The target is a ferrous iron transporter FeoA-like domain-containing protein from Vallitalea.

Target sequence: MTLDEGKNKEIFIVDDIKQNKKMKKRLQDMGLTKGTSIKILSNNTGGSFILNIRGSRVVIGKTVAEKIYVQPSKHKVFNLNAVGNAC

Starting binder: SSMADKLREAAKMPMFQESEEEAEVVREGALELAEIVDKEPGLSLREKKRIGRRLIRRIAKEKAPELSSKAVKEASNALVEIIEYAWEELQ

In silico complex, binder last:
């Protein structure tokens, strides 16, 4: 699924970024890399998103989010000290 | 004000819009709205959003006239999302 299809307050795992090379590098430098957990903090307008990526807050436009592929997180289903031992 | 501080903090967040020009329009809109909110503390959330959309249209026309109407709308929605987020943080 793409990030723009994600619901507010949900957690996702980054799968792939199909943006151009320059944008992909910028996103990856922020920590948006395969396997990274991200949370949608705000998506009330249906346009842009405010995300939490490793504790940093970022704004992502809808058109950019349409090219970011994610999977829903199983965090609450597999919560075995996910904060301490998942690293 | 607390809301204005949140808007200024949001203007410093990394923004990933389709173009850097679009992102700069959003940042400038957030900063201008922060100044307005400081001078007019009685504005409602709805009024802040309405003013924000007007700011984005003006800033885009003045500083980024090459942006498409779609890009201006996405910038407007980004600022409105920032406004909503900032308001929720204060609750």
């Amino acid at each position: 699924m793409t990030l723009d299809e994600g619901k507010n307050k949900e957690i996702f795992i980054v799968d792939d970024i199909k943006q151009n090379k320059k944008m992909k590098k910028r996103l990856q430098d922020m920590g948006l890399t395969k396997g990274t957990s991200i949370k949608i903090l705000s998506n009330n307008t249906g346009g842009s998103f405010i995300l939490n990526i490793r504790g940093s807050r970022v704004v992502i436009g809808k058109t950019v989010a349409e090219k970011i592929y994610v999977q829903p997180s199983k965090h609450k289903v597999f919560n075995l000290n996910a904060v301490g031992n998942a690293c | 004000s607390s809301m204005a501080d949140k808007l200024r903090e949001a203007a410093k967040m990394p923004m990933f819009q389709e173009s850097e020009e679009e992102a700069e329009v959003v940042r400038e809109g957030a900063l201008e709205l922060a100044e307005i909110v400081d001078k007019e503390p009685g504005l409602s959330l709805r009024e802040k959003k309405r003013i924000g959309r007007r700011l984005i249209r003006r800033i885009a026309k003045e500083k980024a006239p090459e942006l498409s109407s779609k890009a201006v709308k996405e910038a407007s929605n980004a600022l409105v999302e920032i406004i909503e987020y900032a308001w929720e943080e204060l609750q």

All structures and binding effects here are computed, and experiments would be needed to confirm them.

The first design, E20D, makes predicted binding much weaker. E20, in the binder's second helix, forms a salt bridge with target R26. Aspartate keeps the charge on a shorter side chain, but the variant cannot be placed reliably on the target, so the cause is unclear.

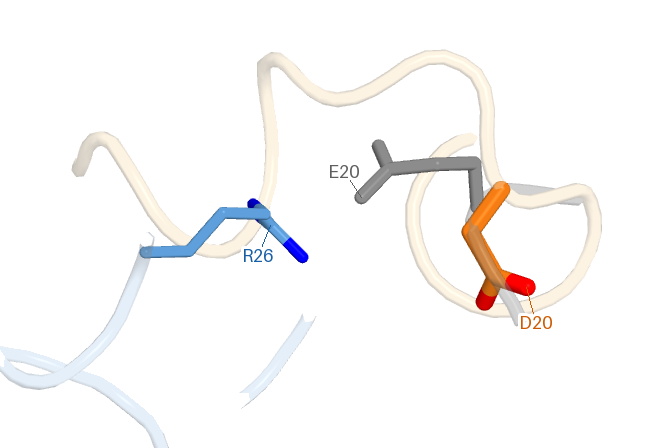
E20D overlaid on the earlier pose near R26, with the old side chain gray, the new one orange and target residues blue. Each close-up shows one of several predicted models, with close polar atoms joined by dashes; only those that persist from model to model count as bonds in the text.

E20H/I82M/Y85F/E88K is strongly disfavored by the calculation. In the binder's fourth helix, I82 rests against target V59, while Y85 lies along target L41, S42, I50 and R57 and hydrogen bonds to R57. Phenylalanine lacks the hydroxyl for that bond, but the pose is again uncertain and no single substitution can be blamed.

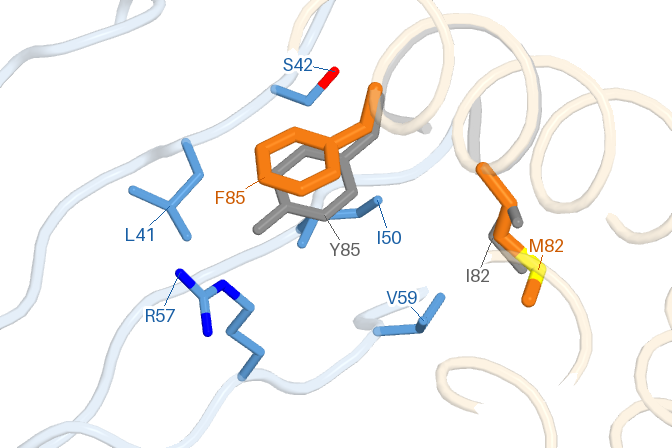
Y85F and I82M overlaid on the earlier pose, near target L41, S42, I50, R57 and V59.

With E84F, the modelled interaction gets stronger. Both side chains at this fourth-helix position touch target loop residue N44, and a flat ring may cover its amide better than a flexible carboxylate does. Binder E74 also gains hydrogen bonds involving target S48 and the T63 backbone. This becomes the working design.

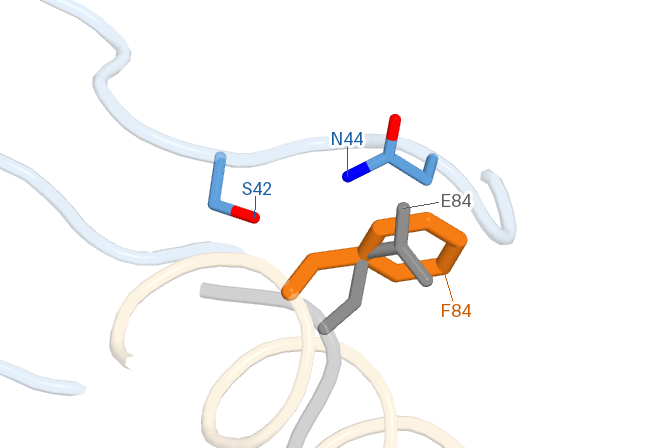
E84F beside target S42 and N44.

E18K/E81Y/E88D/E89R underperforms badly in silico. Binder E81, in the fourth helix, hydrogen bonds to side chains and backbone along the target's S42–T45 segment, and tyrosine keeps only a bond to the S42 backbone. The shorter D88 loses the salt bridge to target K9, and R89 brings a like charge near target R57. Any of these could contribute.

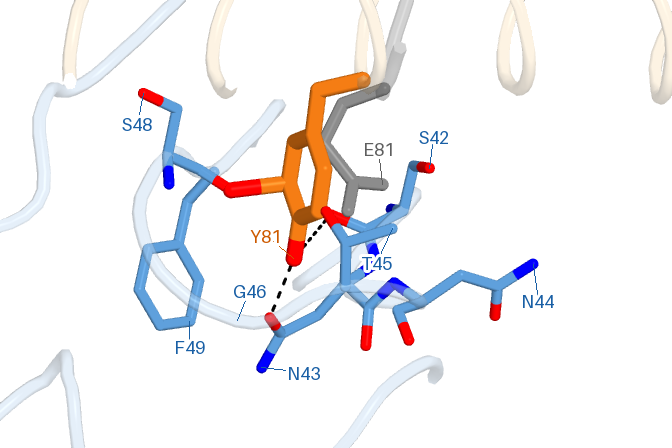
E81Y beside target S42–G46, S48 and F49.

For M15I/E18D/E81R/F84R, predicted binding is far weaker. R81 still hydrogen bonds to target S42 and N44 but loses the bonds to the N43–T45 backbone, probably because arginine's side chain donates hydrogen bonds where glutamate's accepts them. R84 leaves N44, and binder position 15 loses a backbone hydrogen bond with target R26. The separate effects are unresolved.

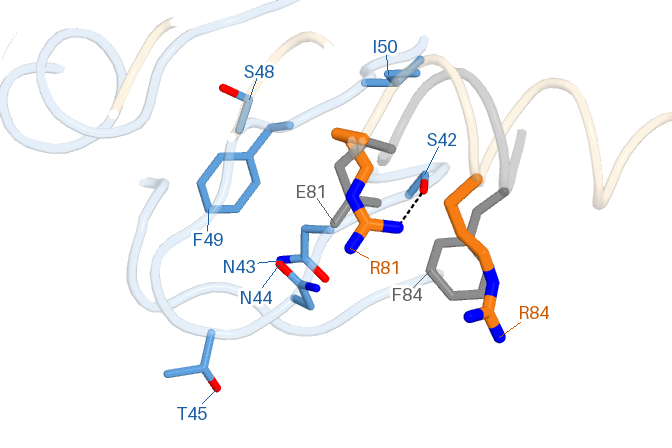
E81R and F84R near target S42–T45 and S48–I50.

The calculation also heavily disfavors M15L/E18H/E74Y/A78L. At binder position 74, tyrosine merely leans on target T63, where glutamate made hydrogen bonds. L78 presses against target S48 and V59, while binder N77 and I82 lose their contacts. The added bulk may push the fourth helix off the surface, though the loop substitutions at 15 and 18 could matter too.

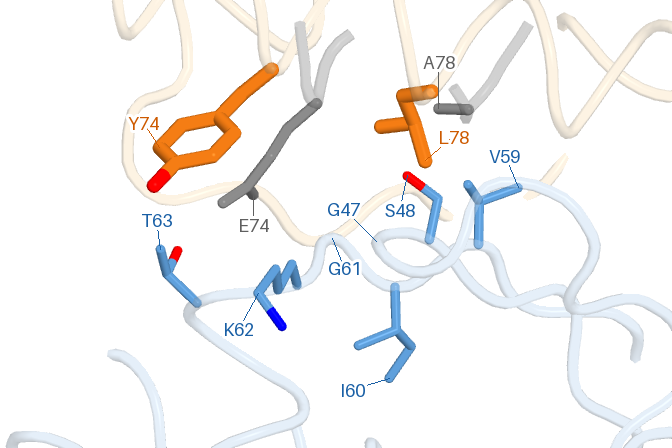
E74Y and A78L near target G47, S48 and V59–T63.

E88V weakens the modelled interaction. Binder E88, late in the fourth helix, pairs with target K9, whereas valine is short, uncharged and makes no lasting contact. The lost salt bridge is the likeliest explanation.

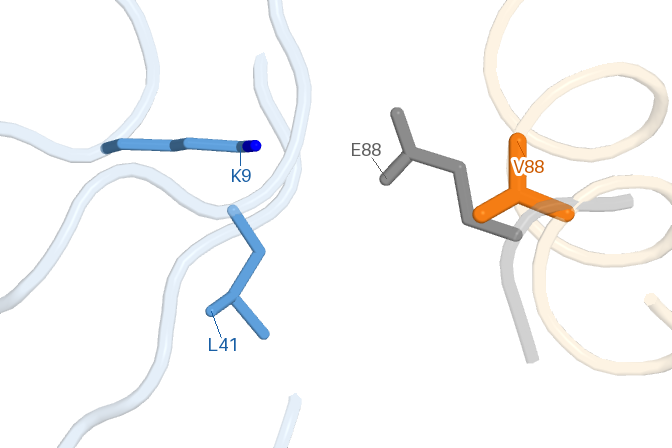
E88V near target K9 and L41.

A78G leaves predicted binding essentially unchanged. The binder's alanine only grazes target S48 and V59, so its methyl group seems to add little. The working design keeps A78.

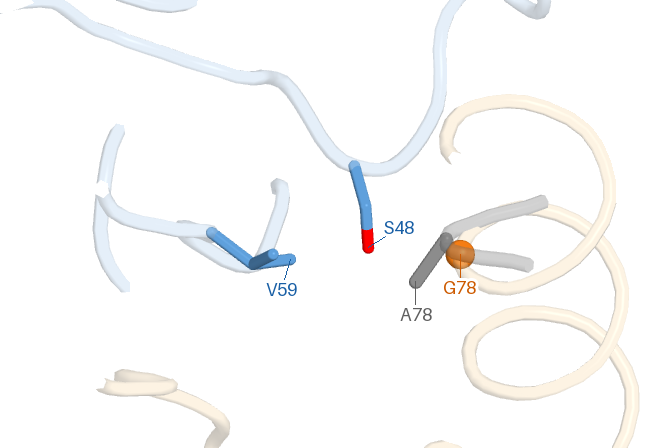
A78G opposite target S48 and V59.

F16W underperforms in silico. F16, in the binder's loop, sits in a largely hydrophobic pocket formed by target M23, R26, L27, M30, V58 and I60, with its backbone hydrogen bonded to V59 and G61. Tryptophan keeps those bonds but trades M23 and R26 for L32 and I53. The larger ring may fit awkwardly, and neighboring binder M15 loses its backbone bond with R26.

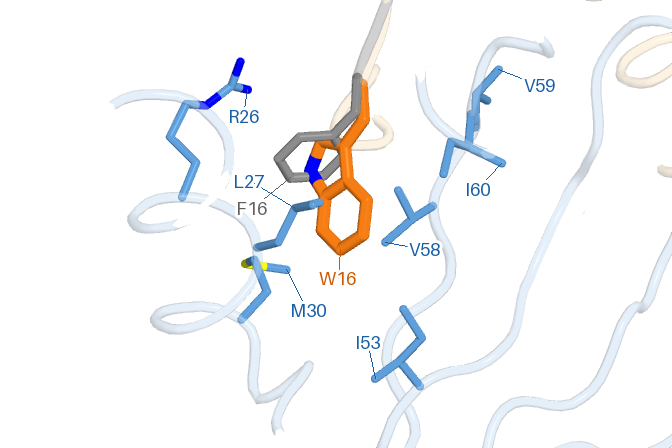
F16W among target R26, L27, M30, I53 and V58–I60.

M13F/F16I/K48L/E66K gives stronger predicted binding. I16 stays against target M23 and R26, keeps the backbone bonds and swaps V58 for V64. F13 lays a ring against target R57 and V59, the residues methionine touched. Binder positions 48 and 66 have no persistent target contact before or after. Better loop packing is plausible, but no substitution is isolated, and all four enter the working design.

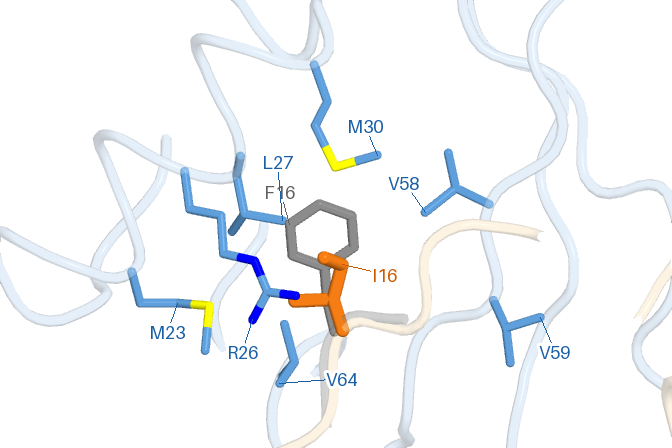
F16I among target M23, R26, L27, M30, V58, V59 and V64.

With F13Y/Q17I/E81N/Y85G, the modelled interaction gets much weaker. Glycine removes the ring that covered target I50 and R57, and it tends to destabilize helices. The shorter, neutral N81 keeps only part of glutamate's hydrogen bond network. A new bond from binder Y13 to target R57 apparently cannot compensate.

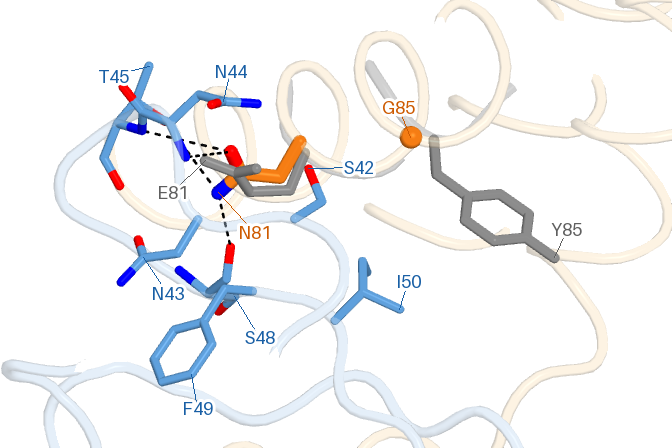
E81N and Y85G near target S42–T45 and S48–I50.

E81T is disfavored by the calculation. Threonine touches target S42, S48 and I50 and bonds to the S48 backbone, but all the hydrogen bonds to S42–T45 disappear. As a lone substitution, it suggests that this loop needs glutamate's reach and carboxylate.

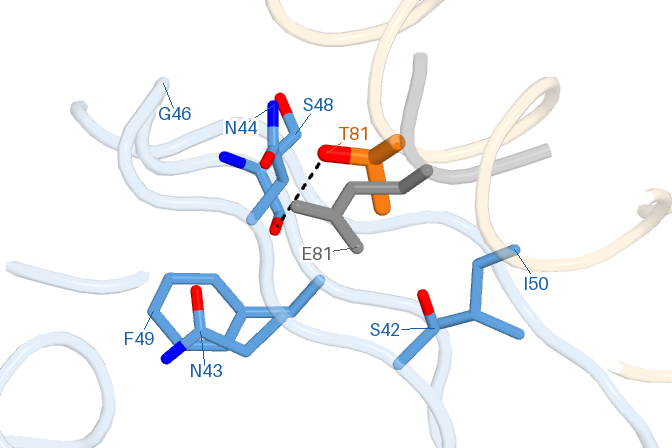
E81T beside target S42–N44, G46 and S48–I50.

Q17F outperforms the working design in silico. Glutamine at this binder loop position only brushes the target, whereas phenylalanine settles against strand residues V59 and G61. Glycine has no side chain, which probably leaves a flat surface for the ring. Binder E74 also gains contact with G61, and F17 is carried forward.

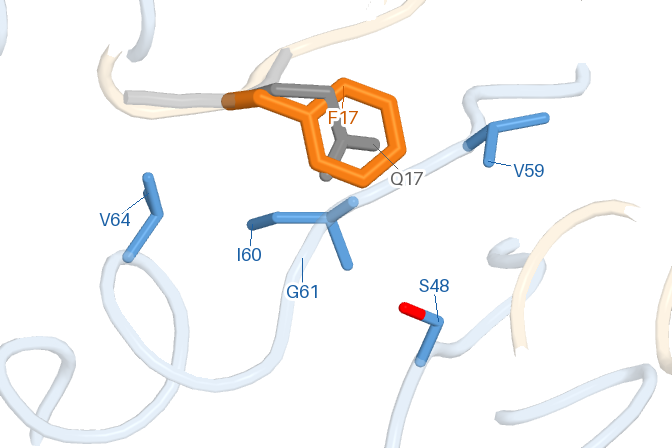
Q17F near target S48, V59–G61 and V64.

Predicted binding is weaker with F17Y. Tyrosine gains a hydrogen bond to target S48, but its contact moves from V59 to I60, and binder I82 loses V59 as well. Accommodating the hydroxyl may cost more in hydrophobic packing than the bond returns.

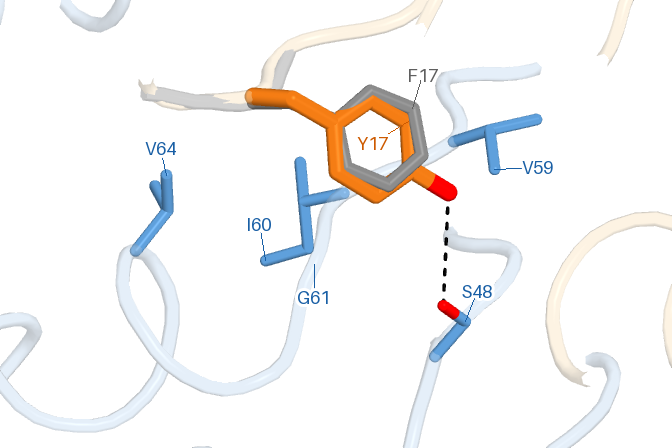
F17Y near target S48, V59–G61 and V64.

F84L underperforms in silico. Leucine still touches target N44, so the contacts alone do not explain the result. Together with the gain from E84F, it suggests that an aromatic face matters here more than hydrophobicity alone.

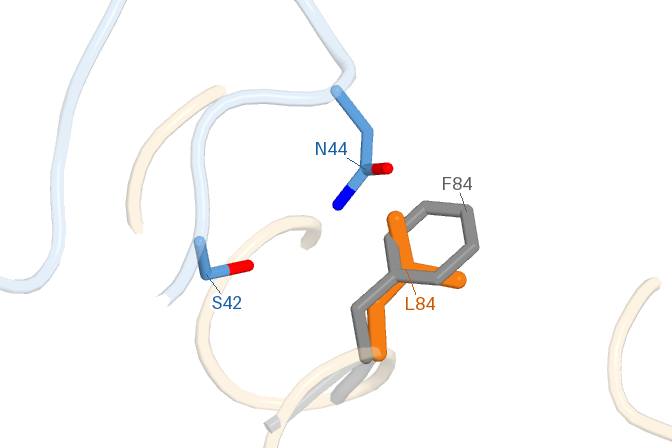
F84L beside target S42 and N44.

E81R, now on its own, makes the modelled interaction much weaker. Arginine finds some hydrogen bonds, including to target S42 and the N43, T45 and S48 backbone, but loses those to N44. Binder N77 also comes away from target T45 and G47. A long cation seems a poor match for a loop that suits a carboxylate.

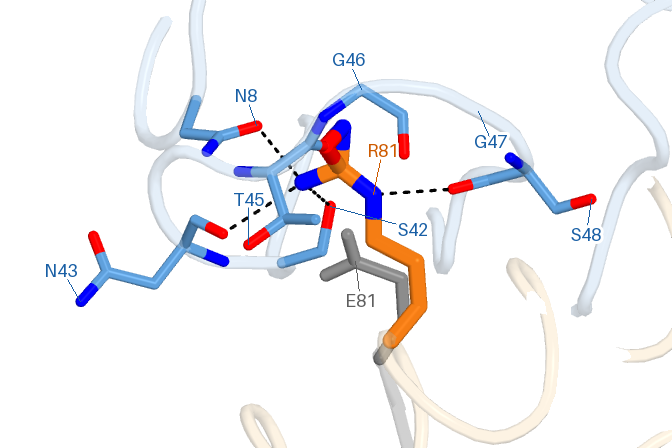
E81R near target N8, S42, N43 and T45–S48.

The calculation disfavors F17L. Leucine makes only glancing contacts, much as glutamine did, and loses phenylalanine's hold on target V59 and G61. The flat ring appears to be what fits this patch.

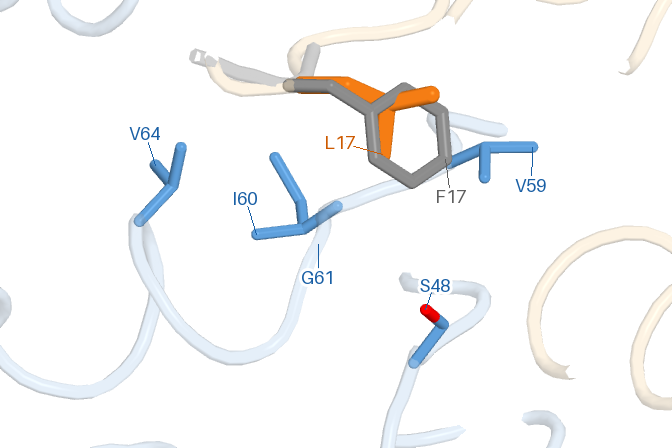
F17L near target S48, V59–G61 and V64.

With E20K, predicted binding stays about the same, and E20 is retained. Lysine gives up the salt bridge to target R26 and makes no lasting contact in its place. That bridge therefore looks dispensable, so its loss is unlikely to explain the large drop with E20D.

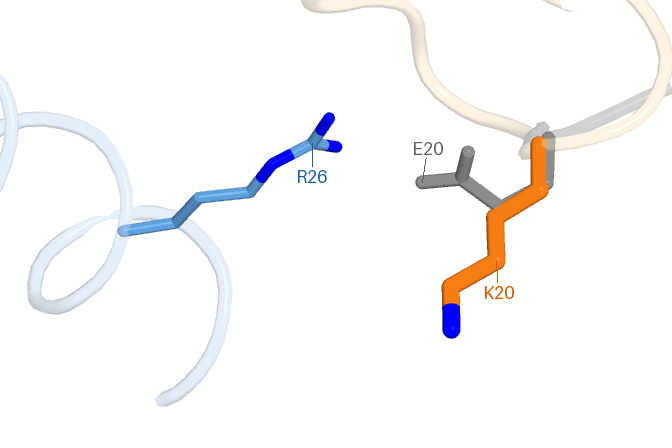
E20K near target R26.

The best design overall is M13F/F16I/Q17F/K48L/E66K/E84F, with a confidently modelled interface and much stronger predicted binding than the start.

Final binder: SSMADKLREAAKFPMIFESEEEAEVVREGALELAEIVDKEPGLSLRELKRIGRRLIRRIAKEKAPKLSSKAVKEASNALVEIIFYAWEELQ

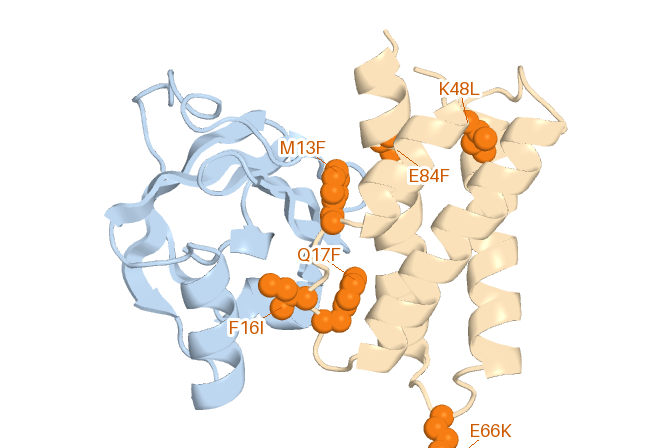
The final complex, with the target pale blue, the binder pale orange and side chains that differ from the start as orange spheres.

The predictions favor a binder that holds this target with a loop and a helix. In the loop, binder positions 14 and 16 pair their backbone with the target's V59–G61 strand. Position 16 needs a hydrophobic side chain for the M23/L27/M30 pocket, where isoleucine or phenylalanine serves and tryptophan is disfavored. Position 17 does best with phenylalanine over V59 and G61, ahead of glutamine, tyrosine or leucine. F13 suits R57 and V59, though it was only tested alongside other substitutions.

In the helix, the calculations favor glutamate at 81 for the target's S42–T45 segment, phenylalanine at 84 against N44, and glutamate at 88 opposite K9. E74 near target T63 and Y85 over I50 and R57 look worth keeping, although they were changed only in combinations. The predictions argue against shortening or reversing the charge of E81, replacing F17 or F84 with leucine, and putting aspartate at 20, even though lysine is tolerated there.